The target is a bacterial protein containing an SCP2 domain, and the sequence used here may cover only that domain. Its binding site is a largely hydrophobic surface built mostly from helices, with a few strand residues and several charged side chains.

Target sequence: MPSIYTKDWYDELKGLLNRNEEVQKHAPRGKLKALAELYGDGQSPYLPDGQKLFFVVHLDDGKCTDYYEVDQPPPRKECDFIFVVPATVFEGVAAGEVDPVEAGLKGTIKITGDMRILIKHAELVNVVYEVYSKEVETTWPKGKPPY

Starting design, a 78-residue minibinder: SVNYGGPAALLHGLNMAMFAQAILILRKRLAENAGSDSDETKEDKELLAMAKKALARSREVKKRVRREMAELEAKRQQ

Here is the predicted structure of the unmutated complex.
Amino acid sequence: MPSIYTKDWYDELKGLLNRNEEVQKHAPRGKLKALAELYGDGQSPYLPDGQKLFFVVHLDDGKCTDYYEVDQPPPRKECDFIFVVPATVFEGVAAGEVDPVEAGLKGTIKITGDMRILIKHAELVNVVYEVYSKEVETTWPKGKPPY
Amino acid sequence: SVNYGGPAALLHGLNMAMFAQAILILRKRLAENAGSDSDETKEDKELLAMAKKALARSREVKKRVRREMAELEAKRQQ
Repeated sequence: MPSIYTKDWYDELKGLLNRNEEVQKHAPRGKLKALAELYGDGQSPYLPDGQKLFFVVHLDDGKCTDYYEVDQPPPRKECDFIFVVPATVFEGVAAGEVDPVEAGLKGTIKITGDMRILIKHAELVNVVYEVYSKEVETTWPKGKPPY
Repeated sequence: SVNYGGPAALLHGLNMAMFAQAILILRKRLAENAGSDSDETKEDKELLAMAKKALARSREVKKRVRREMAELEAKRQQ
């Protein structure tokens, strides 16, 4: 079972997008580049206060062709989507302890990008969830949220 | 403690957060442009309706999947 923030854990995320033809049917067409910025908010044992993690995801017709961590973010205008998420919210959503709808409505998660793409392809992530919800578990070596 | 579908649950949760934030943004834009009949306002109204449907659908999917996972866990303990 992969631990949070490890290569194996990221590879499971990549695999969820790439393994299933039904998932691919719902994917947007074309190339997309997404940036995720996670930041320490003083409460996560996995990401200390004042520290950030940056991840870049490349999608091509819904296939994840690349997924990597960087020390410095690429220019924002090169990214189709940008997600800025406090570490405890990111970890809490993964653990089922944080209500993501509330986080979105309060602006705790900040999202930049073309909302039309997200809304028009809304079923993509439902299919991923339905198919893979029981396949992958996360290990929490420093404690599962709420810690 | 088992966290069923950990990465899949994360992606699904972030997706719901995105729909919720889109609803907030679209509501605000439509309020600021009240009375306008522009093409942009018509598109925003359509997108708002779609985002609301998307969020409701995703909540329903989450409820169903969580119920199914609870049933599987109960069977494993028999």

The binder meets the target with an N-terminal loop and two helices. Each trial mutates the incumbent, meaning the best design so far, and is compared with it. All structures and binding outcomes here come from prediction, and none has been measured.

## Trial 1: Val2Asn/Ala8Tyr

What Val2Asn/Ala8Tyr does is reduce predicted binding. In the binder's loop, Asn2 loses valine's contact with target Glu137. On the first helix, Ala8 sits against target Tyr129 and Tyr132, whereas tyrosine keeps only Tyr132. Neighbouring loop residues also lose hydrogen bonds to the target. The large ring may be hard to accommodate, but either mutation could be responsible.

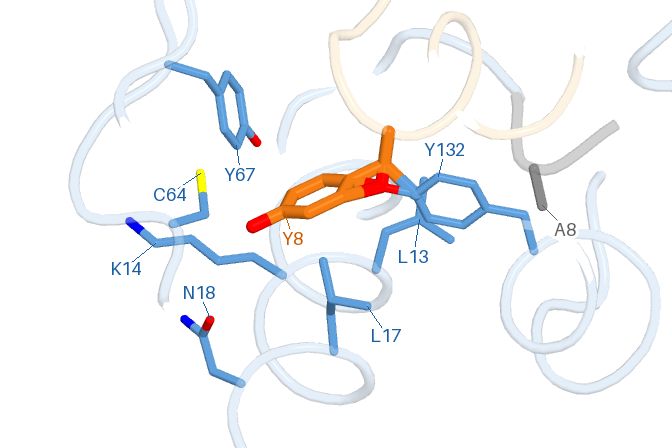
Ala8Tyr, with the old binder overlaid on the new pose, the old side chain in gray, the new in orange, and target residues including Leu13 and Tyr132 in blue. Here and below, any dashes link polar atoms that lie close in one sampled model; the text goes by what most predictions agree on, which may be fewer bonds.

## Trial 2: Asn3Lys/Arg57Thr

Here is the call for Asn3Lys/Arg57Thr: predicted binding is flat. Binder position 3 leaves target Ala94 and Ala95 for Glu137, making a hydrogen bond through its own backbone. On the second helix, threonine gives up arginine's salt bridge to target Glu123. Either that bridge matters little or the new loop contact offsets it.

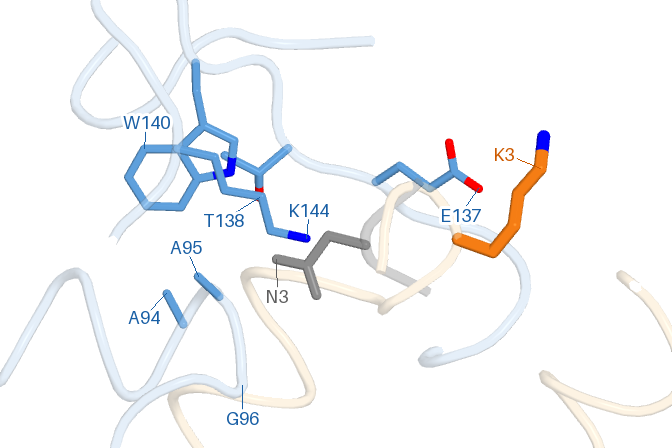
Asn3Lys with target Ala94, Ala95 and Glu137.

## Trial 3: Asn3Val/Val65Phe

The binder carrying Asn3Val/Val65Phe is predicted to underperform the incumbent. Valine has no polar side chain, and the hydrogen bond to target Ala94 disappears, as do the backbone bonds from binder Gly5 to target Ser133 and Val136. On the second helix, Phe65 keeps target Tyr129 and exchanges Glu130 for Ser133 and Lys134. A loosened loop is one plausible cause.

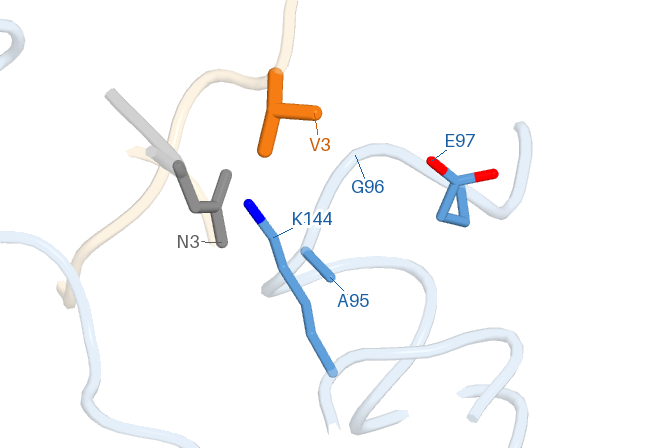
Asn3Val near target Ala95 and Lys144, with the old binder overlaid on the new pose.

## Trial 4: Ala51Gly/Arg59Leu

The computed binding outlook for Ala51Gly/Arg59Leu is likely neutral. On the binder's second helix, Ala51 rests against target Ile119 and Arg59 against target Val101, and their replacements only graze those partners. This suggests that neither contact contributes much.

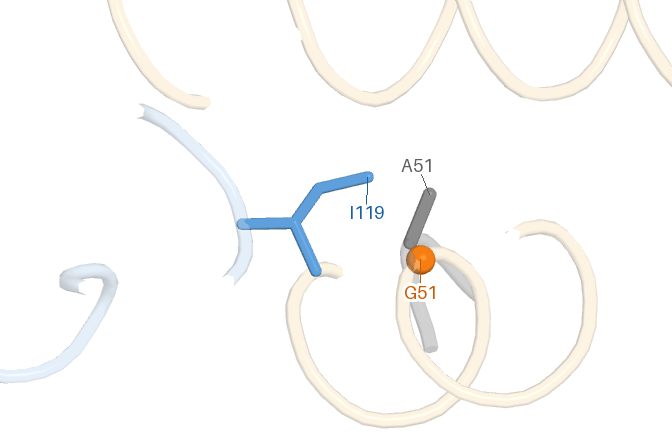
Ala51Gly beside target Ile119.

## Trial 5: Gly6Arg/Leu10Trp

As a variant of the incumbent, Gly6Arg/Leu10Trp is predicted to bind about equally well. In the loop, Arg6 replaces a backbone hydrogen bond to target Val136 with a salt bridge to Glu137. On the first helix, Leu10 nestles among target Trp9, Phe90, Val93 and Ala94, while tryptophan meets Phe90 and Ala36. The binder shifts its pose, perhaps to accommodate the larger ring.

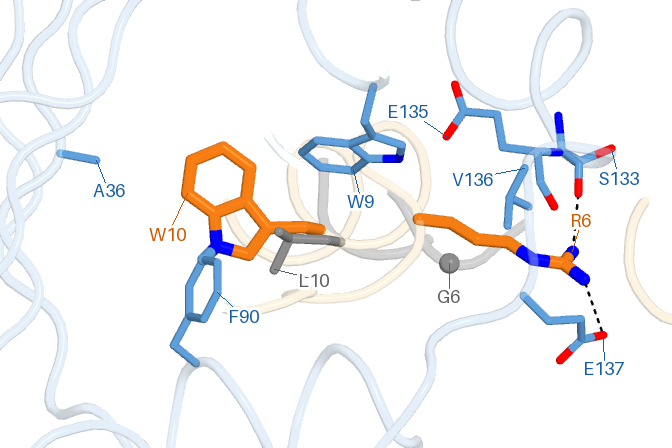
Gly6Arg/Leu10Trp with target Trp9, Ala36, Phe90 and Glu137.

## Trial 6: Ala22Val/Arg64Met

In the model, what Ala22Val/Arg64Met does is weaken binding. Val22, on the first helix, touches target Met115 just as alanine does, but its neighbour Gln21 loses a hydrogen bond to target Ile111. On the second helix, uncharged Met64 cannot keep arginine's salt bridge to target Glu130. Either polar loss could explain the decline.

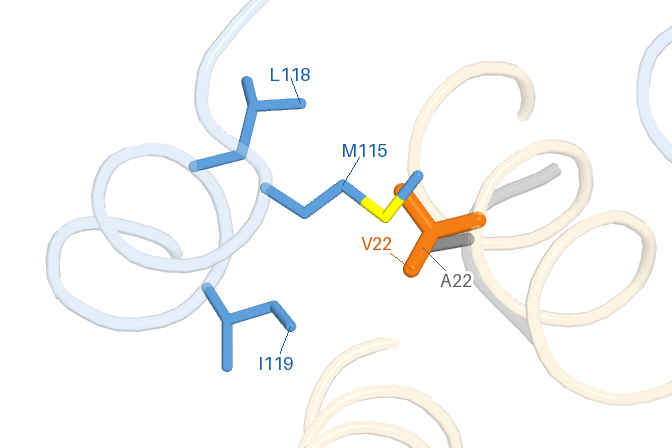
Ala22Val with target Met115, Leu118 and Ile119.

## Trial 7: Asn3Gln/Leu11Asn

The call for Asn3Gln/Leu11Asn is that predicted binding goes down. Binder Gln3 moves from target Ala94 to a backbone pairing with Thr138. On the first helix, Leu11 makes a hydrophobic contact with target Leu13, which asparagine only brushes. A polar amide probably suits this oily spot poorly, although the loop change may share the blame.

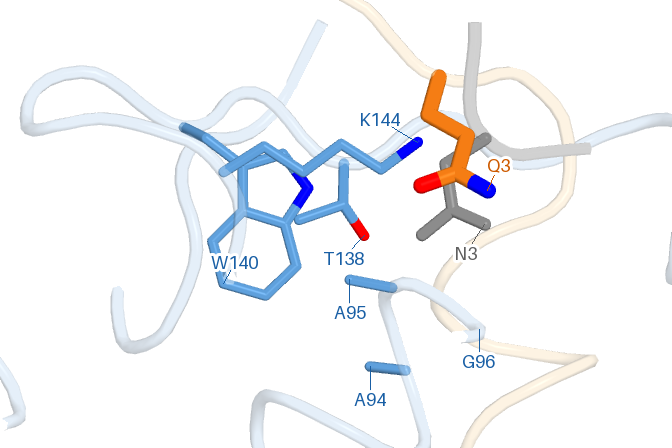
Asn3Gln with target Ala94, Ala95 and Thr138.

## Trial 8: Ala22Lys

Carrying Ala22Lys, the binder outperforms the incumbent in predicted binding. Lysine keeps the contact with target Met115 and also reaches Ile111, a reminder that its long hydrocarbon stem can lie against nonpolar groups. Along the same helix, binder Ala8, Leu14 and Phe19 pick up target Val128, Phe83 and Met115 respectively, while the loop sheds some contacts. The gain may reflect this wider settling more than the lysine's own packing. This variant replaces the starting design as the incumbent.

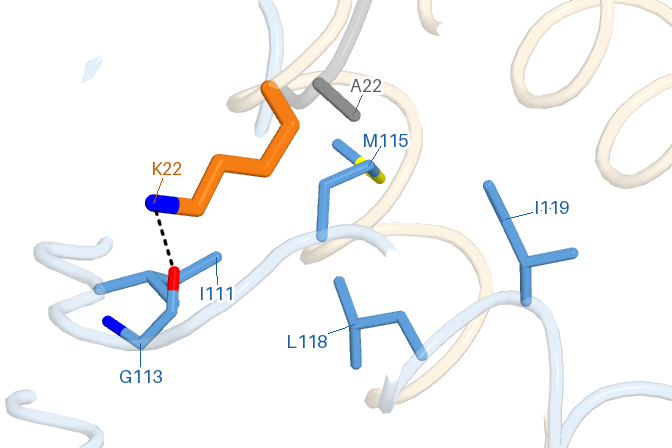
Ala22Lys with target Ile111, Met115 and Leu118.

## Trial 9: Asn3Tyr/Glu43Ser

For Asn3Tyr/Glu43Ser, the predicted effect on binding is likely neutral. Binder position 3 leaves target Glu137 to lie against Ala94, Ala95 and Lys144, with a hydrogen bond to the Ala94 backbone. On the second helix, Ser43 forfeits the salt bridge to target Arg116. The changes may cancel, or both may be minor.

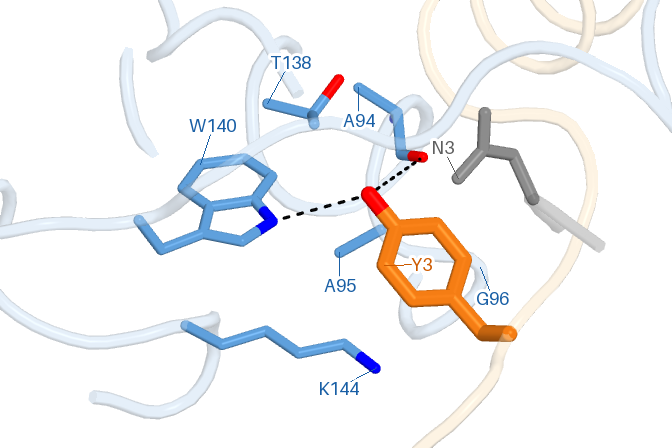
Asn3Tyr near target Ala94, Ala95 and Lys144, with the old binder overlaid on the new pose.

## Trial 10: Ala8Met/Ser58Pro

As a variant of the incumbent, Ala8Met/Ser58Pro is predicted to be a far weaker binder. In the incumbent, Ala8 fits against target Val128 and Tyr132, and Ser58 hydrogen-bonds to target Asn126. The mutant cannot be placed reliably, so any explanation rests on general chemistry. Proline lacks the backbone hydrogen that a helix needs and may distort the second helix, while methionine may crowd position 8.

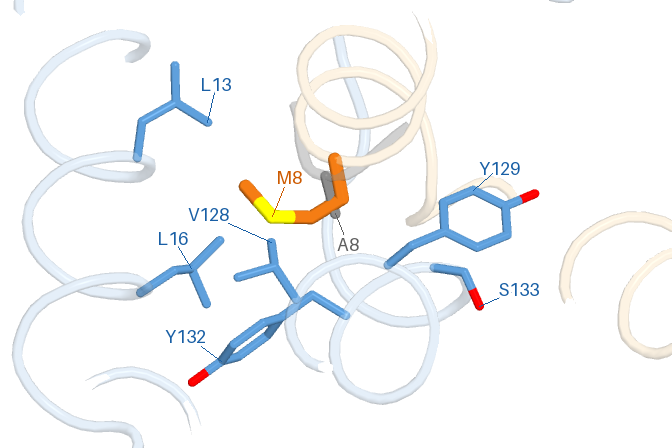
Ala8Met with target Leu13, Val128, Tyr129 and Tyr132.

## Trial 11: Glu43Asp/Glu68Asp

What Glu43Asp/Glu68Asp does, basically, is leave predicted binding as it is. Both second-helix residues keep their charge but become one carbon shorter, losing their respective salt bridges to target Arg116 and Lys134. These bridges appear dispensable, perhaps because water competes well for charged groups at the edge of an interface.

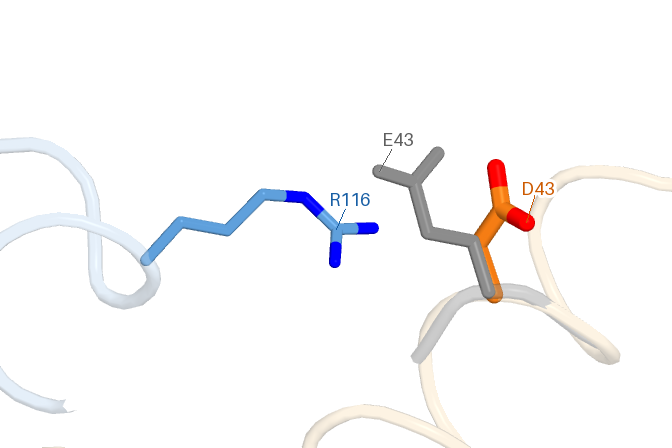
Glu43Asp beside target Arg116.

## Trial 12: Asn15Ala/Lys22Asn

Here is the call for Asn15Ala/Lys22Asn: computed binding is about level. On the first helix, Ala15 retains target Val125 and adds Leu118, both natural neighbours for a methyl group. Binder Asn22 holds target Met115 but no longer reaches Ile111. Either that contact is inessential or the alanine compensates.

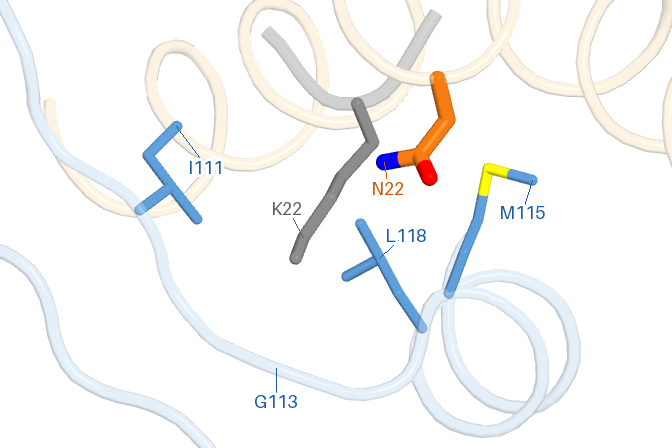
Lys22Asn with target Ile111 and Met115.

## Trial 13: Ala54Val/Met69Tyr

The binder with Ala54Val/Met69Tyr is expected to match the incumbent in binding. On the second helix, position 54 goes from skimming target Ala122 to resting on Ile119, and Tyr69 lies against target Lys134 as methionine does. The added bulk brings no evident reward.

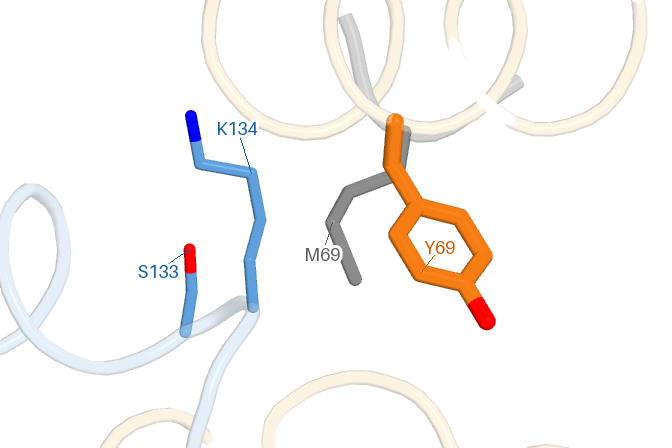
Met69Tyr beside target Ser133 and Lys134.

## Trial 14: Ala9Lys/Arg59Asp

The modelled binding outlook for Ala9Lys/Arg59Asp is likely neutral. First-helix position 9 switches from target Tyr129 to Ala94, and binder Asp59 loses an already faint contact with target Val101. The binder's loop gains hydrogen bonds to target Ala94 and Trp140, so extra bonds alone do not guarantee a better prediction.

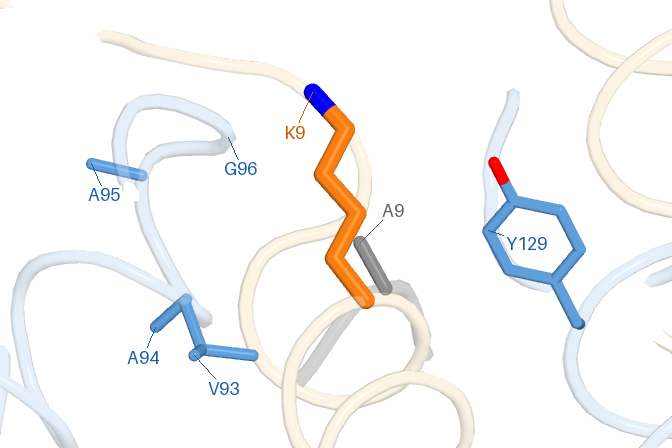
Ala9Lys with target Ala94 and Tyr129.

## Trial 15: Glu43Asp/Val61Leu

Set against the incumbent, Glu43Asp/Val61Leu is predicted to be a similarly effective binder. Binder Asp43 again falls short of a salt bridge with target Arg116. Further along the second helix, Leu61 extends from target Asn126 onto Tyr129 and Glu130, but binder Val65 loses its own contact with that glutamate. The packing seems mostly redistributed.

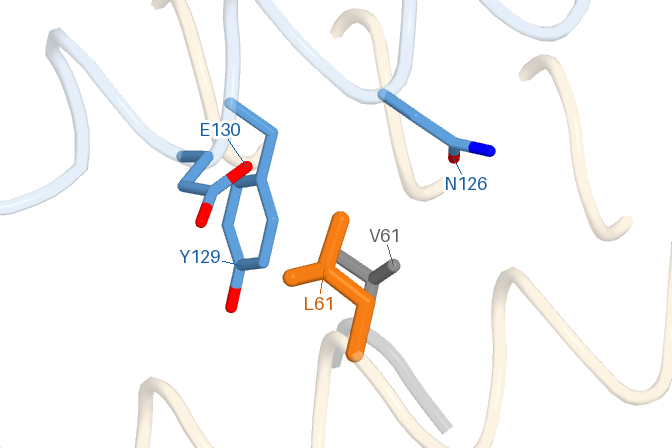
Val61Leu with target Asn126, Tyr129 and Glu130.

## Trial 16: Phe19Leu/Lys22Ala

What Phe19Leu/Lys22Ala does is leave expected binding about the same. On the first helix, Leu19 covers target Leu118, Ile119 and Ala122 as phenylalanine does, missing only Met115. Binder Ala22 keeps target Met115 and trades Ile111 for Ile119. The contacts do not explain why undoing Ala22Lys has no clear cost here. The incumbent keeps its lysine.

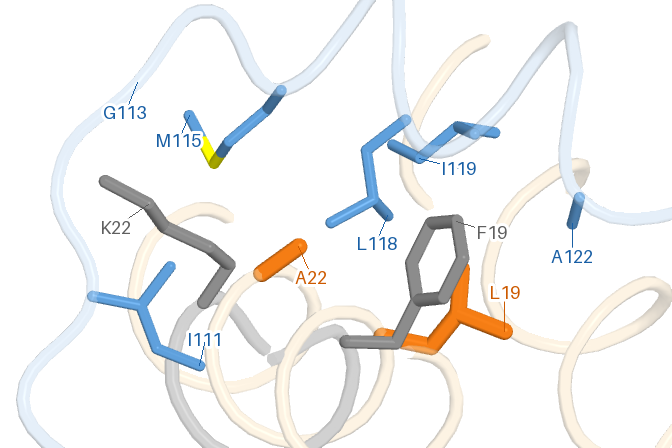
Phe19Leu/Lys22Ala with target Ile111, Met115, Leu118, Ile119 and Ala122.

## Trial 17: Tyr4Phe/Leu10Ala

Here is the call for Tyr4Phe/Leu10Ala: predicted binding is up. In the loop, Tyr4 makes only glancing contacts, whereas phenylalanine settles against target Glu137. Binder Ala10 keeps target Phe90 and Ala94 while releasing Trp9 and Val93, and binder Asn3 gains a backbone hydrogen bond with target Thr138. The trimmed side chains may let the loop and helix sit more comfortably, though their effects cannot be separated. Both mutations join Ala22Lys in the incumbent.

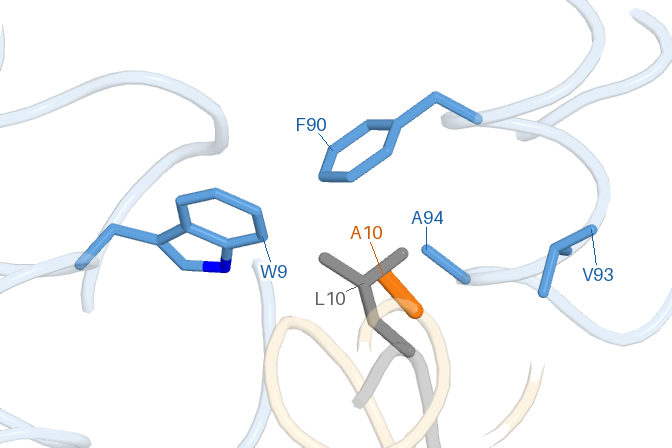
Leu10Ala with target Trp9, Phe90, Val93 and Ala94.

## Trial 18: Phe4His/Met18Ala

With Phe4His/Met18Ala, the binder is predicted to outperform the incumbent. Loop position 4 moves from target Glu137 to Ala95 and Gly96. On the first helix, Met18 reaches target Phe81, Phe83, Ile111 and Leu118, but alanine retains only Ile111, and binder Asn15 now meets target Leu118. Removing bulk may ease the helix's fit, or the more polar histidine may suit the loop better. Both mutations are carried forward.

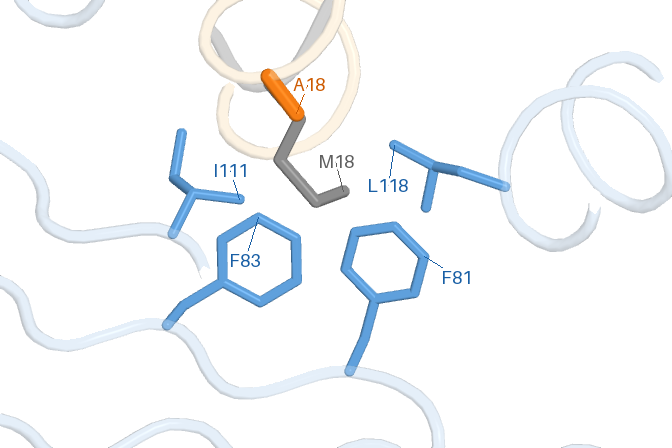
Met18Ala with target Phe81, Phe83, Ile111 and Leu118.

## What the target wants

The best design overall carries Tyr4His/Leu10Ala/Met18Ala/Ala22Lys. It is predicted to bind far better than the starting design, and its interface is modelled with confidence.

Final sequence: SVNHGGPAAALHGLNMAAFAQKILILRKRLAENAGSDSDETKEDKELLAMAKKALARSREVKKRVRREMAELEAKRQQ

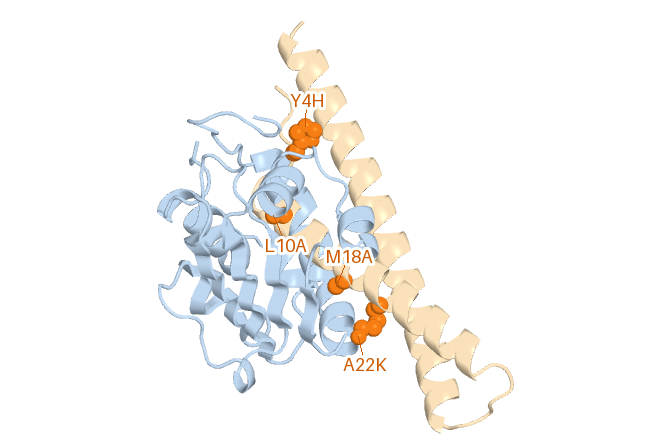
The whole final complex, with the target in pale blue, the binder in pale orange and the side chains that differ from the start as orange spheres.

The predictions favor a first helix that mixes small side chains with larger hydrophobic ones. Binder Leu11 meets target Leu13, binder Leu14 lies among target Phe83, Val85, Phe90 and Ile109, and binder Phe19 covers the patch around target Ile119, where leucine also appears acceptable. Alanine serves at binder positions 8, 10 and 18, although the last two arrive together with mutations at position 4, which ends as histidine. Lysine at 22, beside target Met115, is the only gain isolated to one mutation, yet asparagine and alanine keep pace there in paired variants.

Polar contacts complete the modelled interface. Binder His12 and Ser58 hydrogen-bond to target Asn126, and binder Gln21 to the backbone of target Gly104 and Ile109. The second helix also packs around target Tyr129. Among its salt bridges, the one from Arg64 to target Glu130 has the best case for preservation, while those from binder positions 43, 57 and 68 appear expendable.

The predictions argue against proline within the second helix, bulk at binder position 8, a polar residue at 11 and loss of the charge at 64, with the caution that each warning comes from a paired mutation. They favor intact helices and a compact, largely nonpolar face over simply enlarging side chains to reach more of the target.